Changing a nanobody against an acyl carrier protein

The surface this nanobody covers has two kinds of chemistry: a largely hydrophobic patch on the target's helices and, beside it, an acidic stretch running through a loop. The target is the polyketide-8 synthase acyl carrier protein from Pseudonocardiaceae. Every structure here is computed, and the effect of each change is inferred from those models, with nothing measured.

Target sequence: MNALVAERSDEIKQLVCRVLEVDAEQVSETDLFIDDLEADSMKMIELLAHLEIEFDVEIDEDELARLVNLRGVYEVLSAALDA

Starting nanobody: QVQLVESGGGLVQPGGSLRLSCAASGFPFKYYVMNWYRQVPGQGLEWVTSIARRGRADYADSVKGRFTVSRDNPKSTVSLQMNSLKPEDTGVYYCMAQPLFDPGLRHWGQGTQVTVSS

The two are predicted to dock like this:
């Protein structure tokens, strides 16, 4: 995991949960955004936009399939920041 | 409300060119995959090309090298440059938009007629 992502992991979790309108206390790293947390496509687009703005990155099209849970967010951000 | 409006169709001779345009509104365009489909007489609906939000494009084998898709995210438009047109390219061309993360949700335009005939 990229060092910045690891350092800001709680902040990232709070951002994700705020966008998805879910309780951070009840979200695991493996809960699926769409199937488990009932995110719709507009919320997922909002999440993508917030991540790109907050971290000043462009997430590659090939990485979007991994943006399915909090663990995937950490991995995708790490890959974008390490590039 | 979601709208997709195609334009630029017409009658052209074999070997000619046309440029189609699709104007989009009512959704966050840069976060949608944009597609062109065509309804060819006597055949079903056929996928022609897709273009991802950052411009990576894929093409059906039947149009590779002849058709070029592009998008202008600030203007919410997608274009299809069609060169070396053949009679078998005749059909109604539809713009279709799919959001990231929900490929089953599809928004369709009303289509524009392309006729390739001598």
């Amino acid at each position: 995991m990229n060092a910045l992502v690891a350092e800001r992991s709680d902040e990232i979790k709070q951002l994700v949960c705020r966008v998805l309108e879910v309780d951070a206390e009840q979200v695991s790293e493996t809960d699926l955004f769409i199937d488990d947390l009932e995110a719709d496509s507009m919320k997922m687009i909002e999440l993508l936009a917030h991540l790109e703005i907050e971290f000043d990155v462009e997430i590659d099209e090939d990485e979007l399939a991994r943006l399915v849970n909090l663990r995937g967010v950490y991995e995708v951000l790490s890959a974008a920041l390490d590039a | 409300q979601v709208q997709l409006v195609e334009s630029g169709g017409g009658l052209v001779q074999p070997g000619g060119s046309l440029r189609l345009s699709c104007a989009a509104s009512g959704f966050p365009f840069k976060y949608y995959v944009m597609n062109w489909y065509r309804q060819v007489p006597g055949q079903g609906l056929e996928w022609v090309t897709s273009i991802a939000r950052r411009g990576r494009a894929d093409y059906a084998d039947s149009v590779k090298g002849r058709f070029t898709v592009s998008r202008d995210n600030p203007k919410s438009t997608v274009s299809l440059q069609m060169n070396s047109l053949k009679p078998e390219d005749t059909g109604v061309y539809y713009c279709m938009a799919q959001p990231l993360f929900d490929p089953g949700l599809r928004h369709w335009g009303q289509g524009t007629q392309v006729t390739v005939s001598s």

Numbering is sequential along each chain, not by an antibody scheme. In the starting model, the binder's CDR1 and CDR3 cover the hydrophobic patch, with Y31 against the target's I45, L48 and A49, and F101 against its M44, I45, L48 and L67. The binder's CDR2 points arginines at the target's E52, E58, E61 and D62. Each mutant is a changed binder, built on the running best and compared with it.

The first mutant is R56→N + P99→L + L100→I. In CDR2, R56 forms a salt bridge with the target's D62, while in CDR3, P99 and L100 rest on the target's S41 and L64. The mutant is expected to be a weaker binder and is set aside. The model cannot place it reliably on the target. Losing a charge pair or reshaping CDR3 could be responsible, but the changes cannot be judged separately.

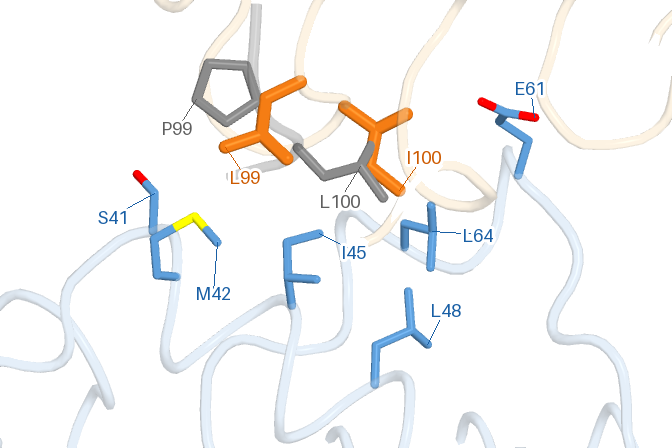
L100→I and P99→L near the target's S41, I45 and L64, with old side chains in gray, new ones in orange and target residues in blue. Throughout, dashed lines are the polar contacts of just the one model drawn; the text goes by what most predictions agree on, which may be fewer bonds.

P99→E changes only the proline that lies against the target's S41. This is predicted to be helpful, and the mutant becomes the running best. The glutamate hydrogen-bonds to S41 and leans on the target's I45. It probably suits this spot because its carboxylate can accept a bond from a hydroxyl while its carbon stem covers hydrophobic surface.

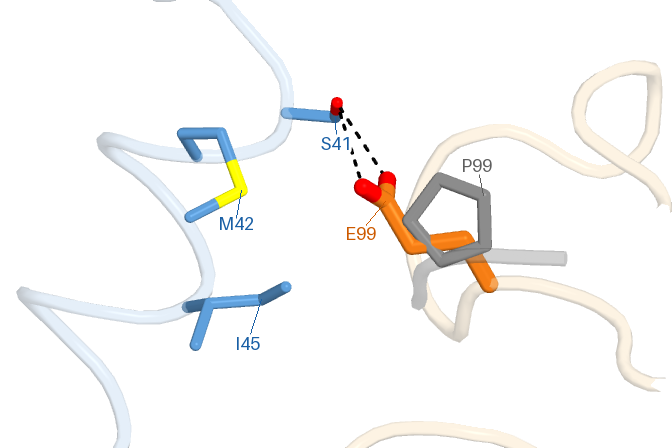
P99→E with the target's S41, M42 and I45.

R54→Y replaces a CDR2 arginine that lies along the target's E58 and forms a salt bridge with it. The result is a large predicted gain, and the change is carried forward. Tyrosine keeps the contact with E58 and adds a hydrogen bond to the target's E52. A broad ring with a hydroxyl at its tip seems to fit here better than a flexible positive charge, even on an acidic surface.

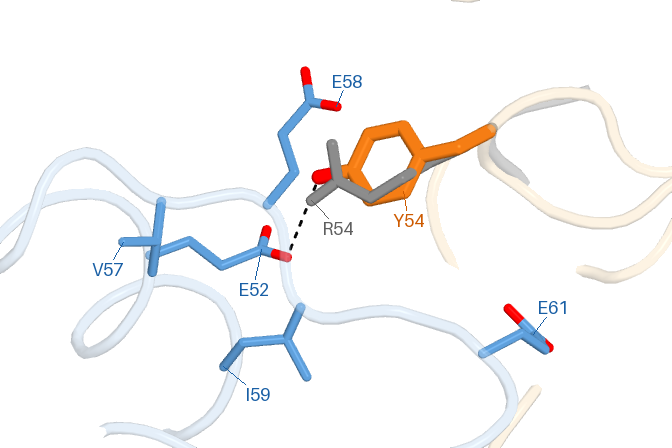
R54→Y with the target's E52, E58 and I59.

Next comes V33→T + A52→S + R106→Q. V33 in CDR1 grazes the target's E61, A52 in CDR2 sits against it, and R106 in CDR3 makes no lasting contact. Together the changes are predicted to be harmful, so the running best stands. S52 still sits against E61, while T33 and Q106 stay clear of the target. The new hydroxyls find no partner across the interface, though the contacts give no clear cause for the loss.

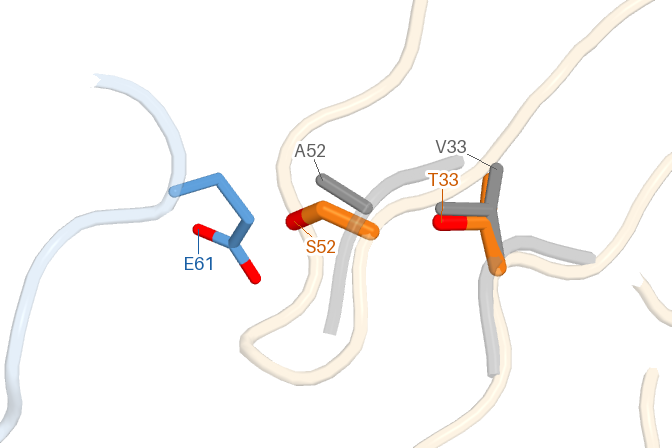
A52→S and V33→T beside the target's E61.

K30→L + V33→T + A52→S combines the same two changes near the target's E61 with one at K30, a CDR1 residue that only brushes the target's E52. This mutant is expected to be a stronger binder and takes over as the running best. T33 now hydrogen-bonds to the target's E61 and S52 to its D60, while the binder's Y54 gains packing against E52, I59 and D60. L30 has no lasting contact. The closer fit may explain the gain, but no single change can take the credit. The opposite outcomes of these related mutants suggest that position 30 or 106 acts indirectly.

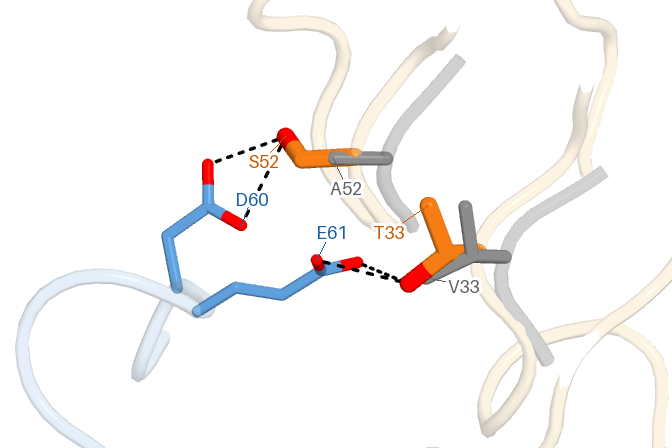
A52→S and V33→T with the target's D60 and E61.

Y54→I changes the tyrosine that hydrogen-bonds to the target's E52 and spreads over E58, I59 and D60. A large loss is predicted, and tyrosine stays. Isoleucine makes no lasting contact, and its neighbors suffer too: the binder's S52 loses its bond to the target's D60, and R53 comes away from the target's L48. A short, branched, nonpolar side chain apparently cannot span this polar surface.

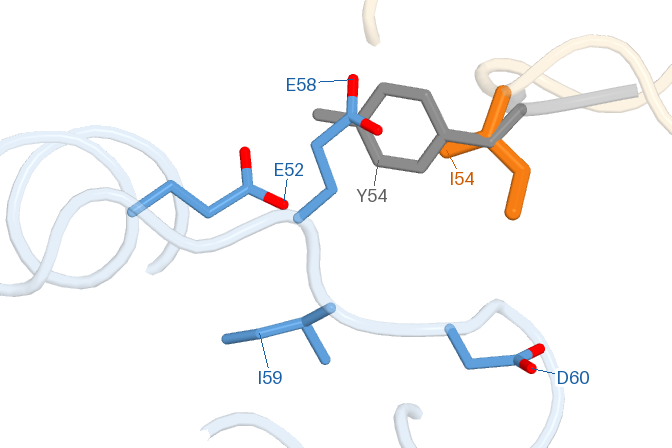
Y54→I with the target's E52, E58, I59 and D60.

T33→Y + R53→N + E99→N alters all three CDRs. T33 and E99 hydrogen-bond to the target's E61 and S41. R53 forms a salt bridge with the target's E52, bonds to the backbone of I59 and lies against L48 and E61. The mutant is expected to be a much weaker binder and is dropped. No dependable binding position emerges. Shortening the well-connected R53 is a plausible cause, but this mutant does not isolate it.

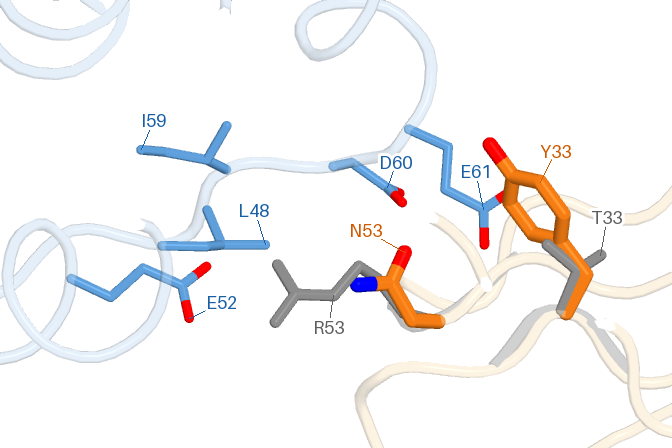
R53→N and T33→Y, laid onto the earlier design's pose, with the target's L48, E52, I59 and E61.

In R53→Y + Y54→I + D102→S, the CDR2 pair that covers the target's E52 and E58 to E61 changes along with D102, a CDR3 residue that just reaches the target's S41. The combination is predicted to be very harmful and is not kept. Again the model finds no convincing placement. Y54→I alone gives a large predicted loss, so little can be concluded about the other two changes.

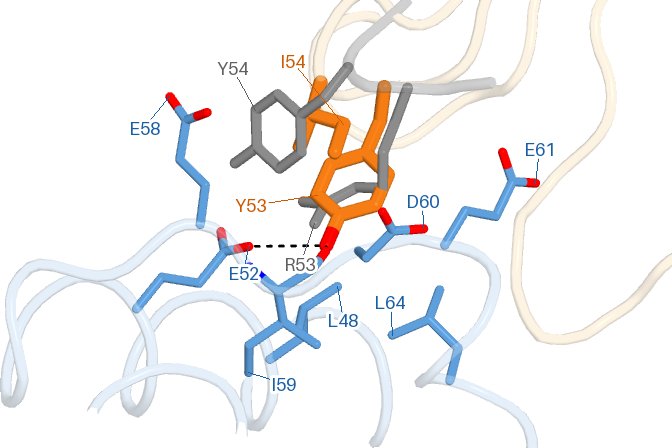
R53→Y and Y54→I with the target's L48, E52, E58 and E61.

T33→S removes a methyl group from the threonine that touches and hydrogen-bonds to the target's E61. The change is predicted to be harmless but brings no gain, so the running best keeps threonine. Serine only skims E61, which suggests that the hydrogen bond contributes little.

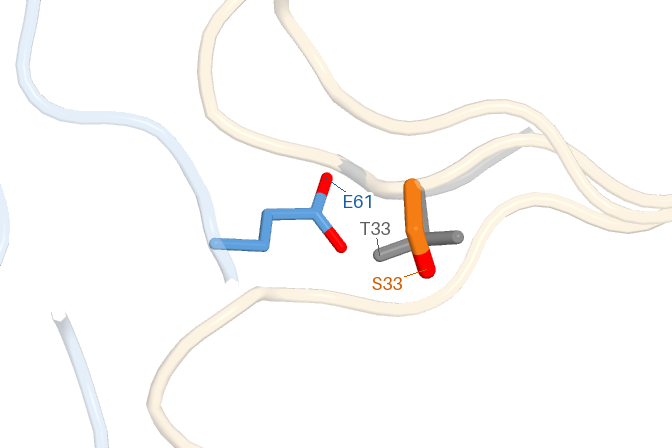
T33→S beside the target's E61.

R56→K exchanges one positive residue for another at the salt bridge with the target's D62. Predicted binding is about the same, and arginine stays. Lysine forms the same bridge, so either charged group appears to serve.

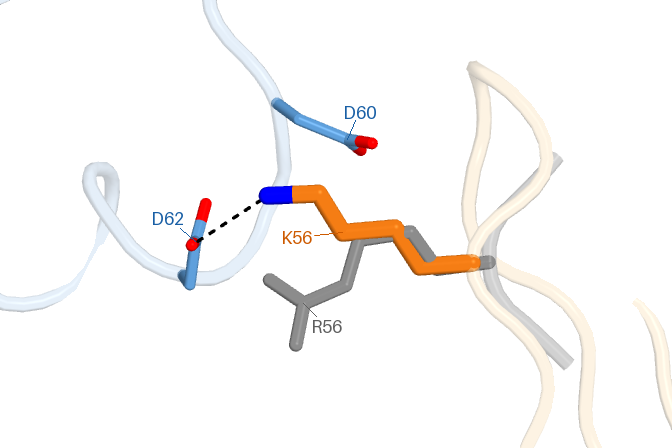
R56→K with the target's D60 and D62.

T33→Y, this time alone, puts a large ring in place of the threonine bonded to the target's E61. The prediction is neutral, leaving the running best as it is. Tyrosine lightly touches the target's E61 and L64. Nearby contacts shuffle, with the binder's R53 and L100 losing packing on E61 and its R56 gaining some. Position 33 seems tolerant, which points to R53→N or E99→N as the likelier trouble in the earlier combination.

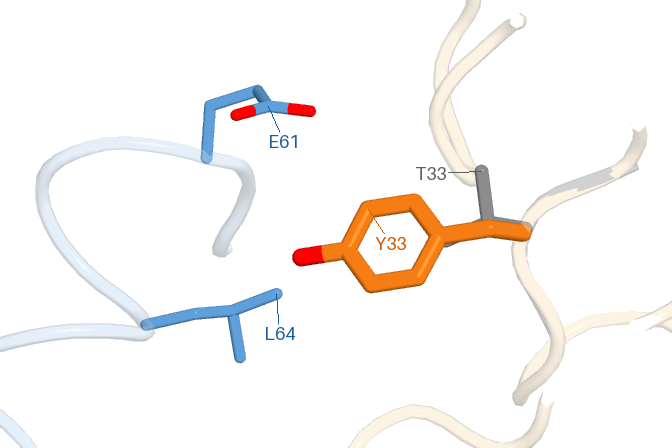
T33→Y with the target's E61 and L64.

R53→Q puts a neutral amide where arginine pairs with the target's E52, lies on L48 and bonds to the I59 backbone. The mutant is expected to bind much more weakly and is discarded. Glutamine hydrogen-bonds to the target's backbone at I59 and E61, but loses both the salt bridge and the contact with L48. Backbone bonds evidently do not make up for the missing charge and reach.

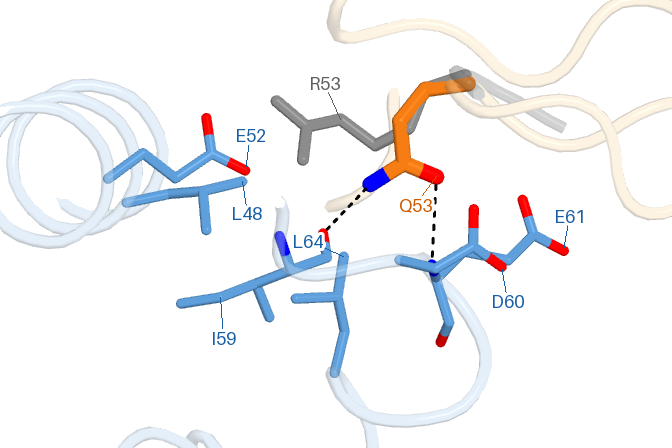
R53→Q with the target's L48, E52, I59 and E61.

Y54→H brings a smaller aromatic ring to the position that covers the target's E52, E58, I59 and D60. This is a predicted loss, and tyrosine is retained. Histidine touches only E58, and the binder's S52 again loses its bond to the target's D60. Of the residues tried here, only tyrosine hydrogen-bonds to E52, so its length and hydroxyl probably matter along with its ring.

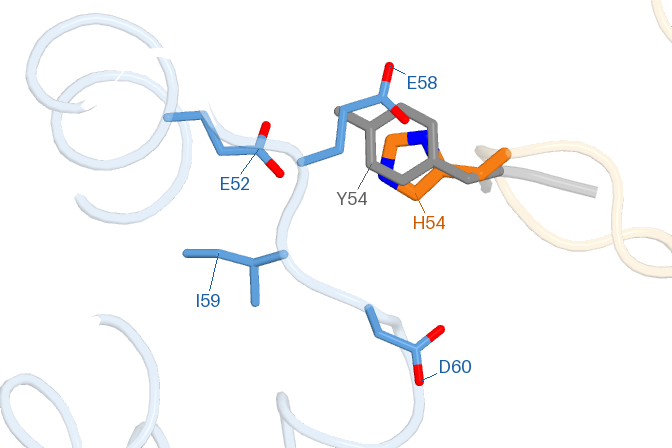
Y54→H with the target's E52, E58, I59 and D60.

Y32→R changes a CDR1 tyrosine that starts out against the target's M42 but, in the running best, only grazes E61. It is predicted to be very harmful and is left behind. The model no longer settles on a binding position. So faint a contact does not explain this; the ring may instead support the binder's own loops.

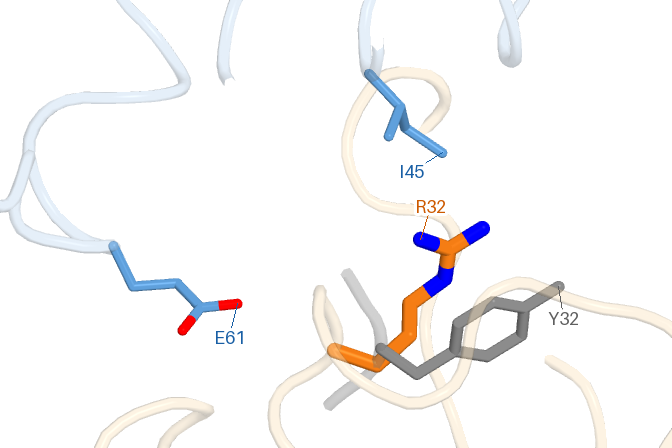
Y32→R with the target's I45 and E61.

T33→A + S52→G + G55→R removes the hydroxyls bonded to the target's E61 and D60, and replaces a CDR2 glycine lying at the edge of D60. A weaker binder is expected, so the running best holds. A33 and G52 only brush the target's E61, and R55 finds no steady partner. Since position 33 tolerates other changes, the likelier causes are the lost serine and the replacement of a glycine that may help the loop turn.

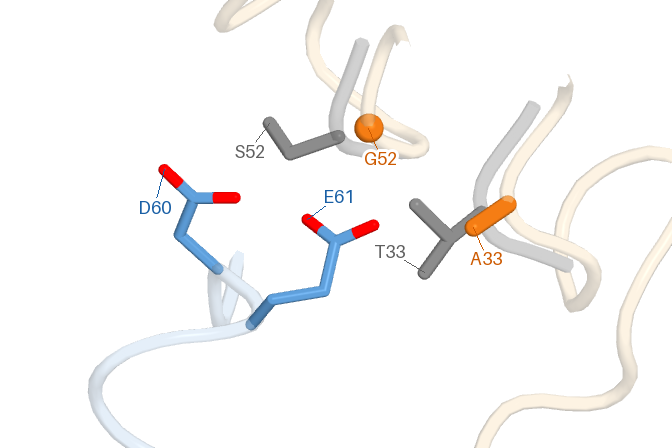
S52→G and T33→A with the target's D60 and E61.

R53→K keeps the positive charge at the residue that links the target's L48, E52 and I59 backbone. The change is predicted to be harmful, though less so than glutamine, and arginine remains. Lysine preserves the E52 salt bridge and the L48 contact but loses the bond to the I59 backbone. Arginine's broad guanidinium group probably serves both polar partners at once in a way that a single amine cannot.

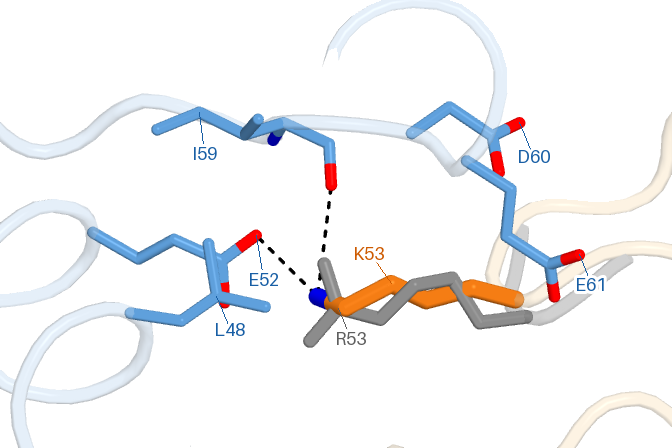
R53→K with the target's L48, E52, I59 and E61.

The best design overall carries K30→L + V33→T + A52→S + R54→Y + P99→E. Its modelled interface is confident, and it is expected to be a much stronger binder than the starting nanobody.

Final nanobody: QVQLVESGGGLVQPGGSLRLSCAASGFPFLYYTMNWYRQVPGQGLEWVTSISRYGRADYADSVKGRFTVSRDNPKSTVSLQMNSLKPEDTGVYYCMAQELFDPGLRHWGQGTQVTVSS

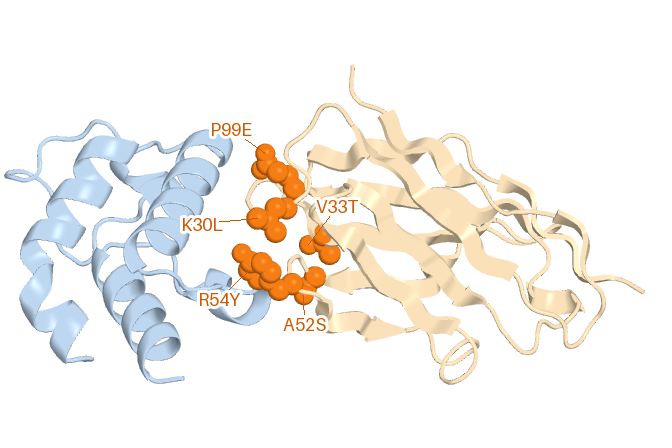
The whole final complex, with the target in pale blue, the binder in pale orange and the side chains that differ from the start as orange spheres.

On the acidic part of this target, the predictions favor arginine at binder position 53, linking the target's E52 to its I59 backbone, and tyrosine at 54, lying across E58 to D60 and bonding to E52. Either arginine or lysine at 56 pairs with the target's D62. Serine at 52 belongs to the favored combination, although it is never tested alone, and position 33 accepts threonine, serine or tyrosine.

On the helical patch, the predictions favor glutamate at binder position 99, bonded to the target's S41. The binder's Y31, L100 and F101 cover the target's M44, I45, L48 and L64 with large hydrophobic side chains, though Y31 and F101 are never varied. The models argue against shortening or neutralizing the binder's R53, shrinking Y54 and putting arginine in place of Y32. Positive charge is favored where it fits a particular partner, and an acidic surface alone is no reason to add it.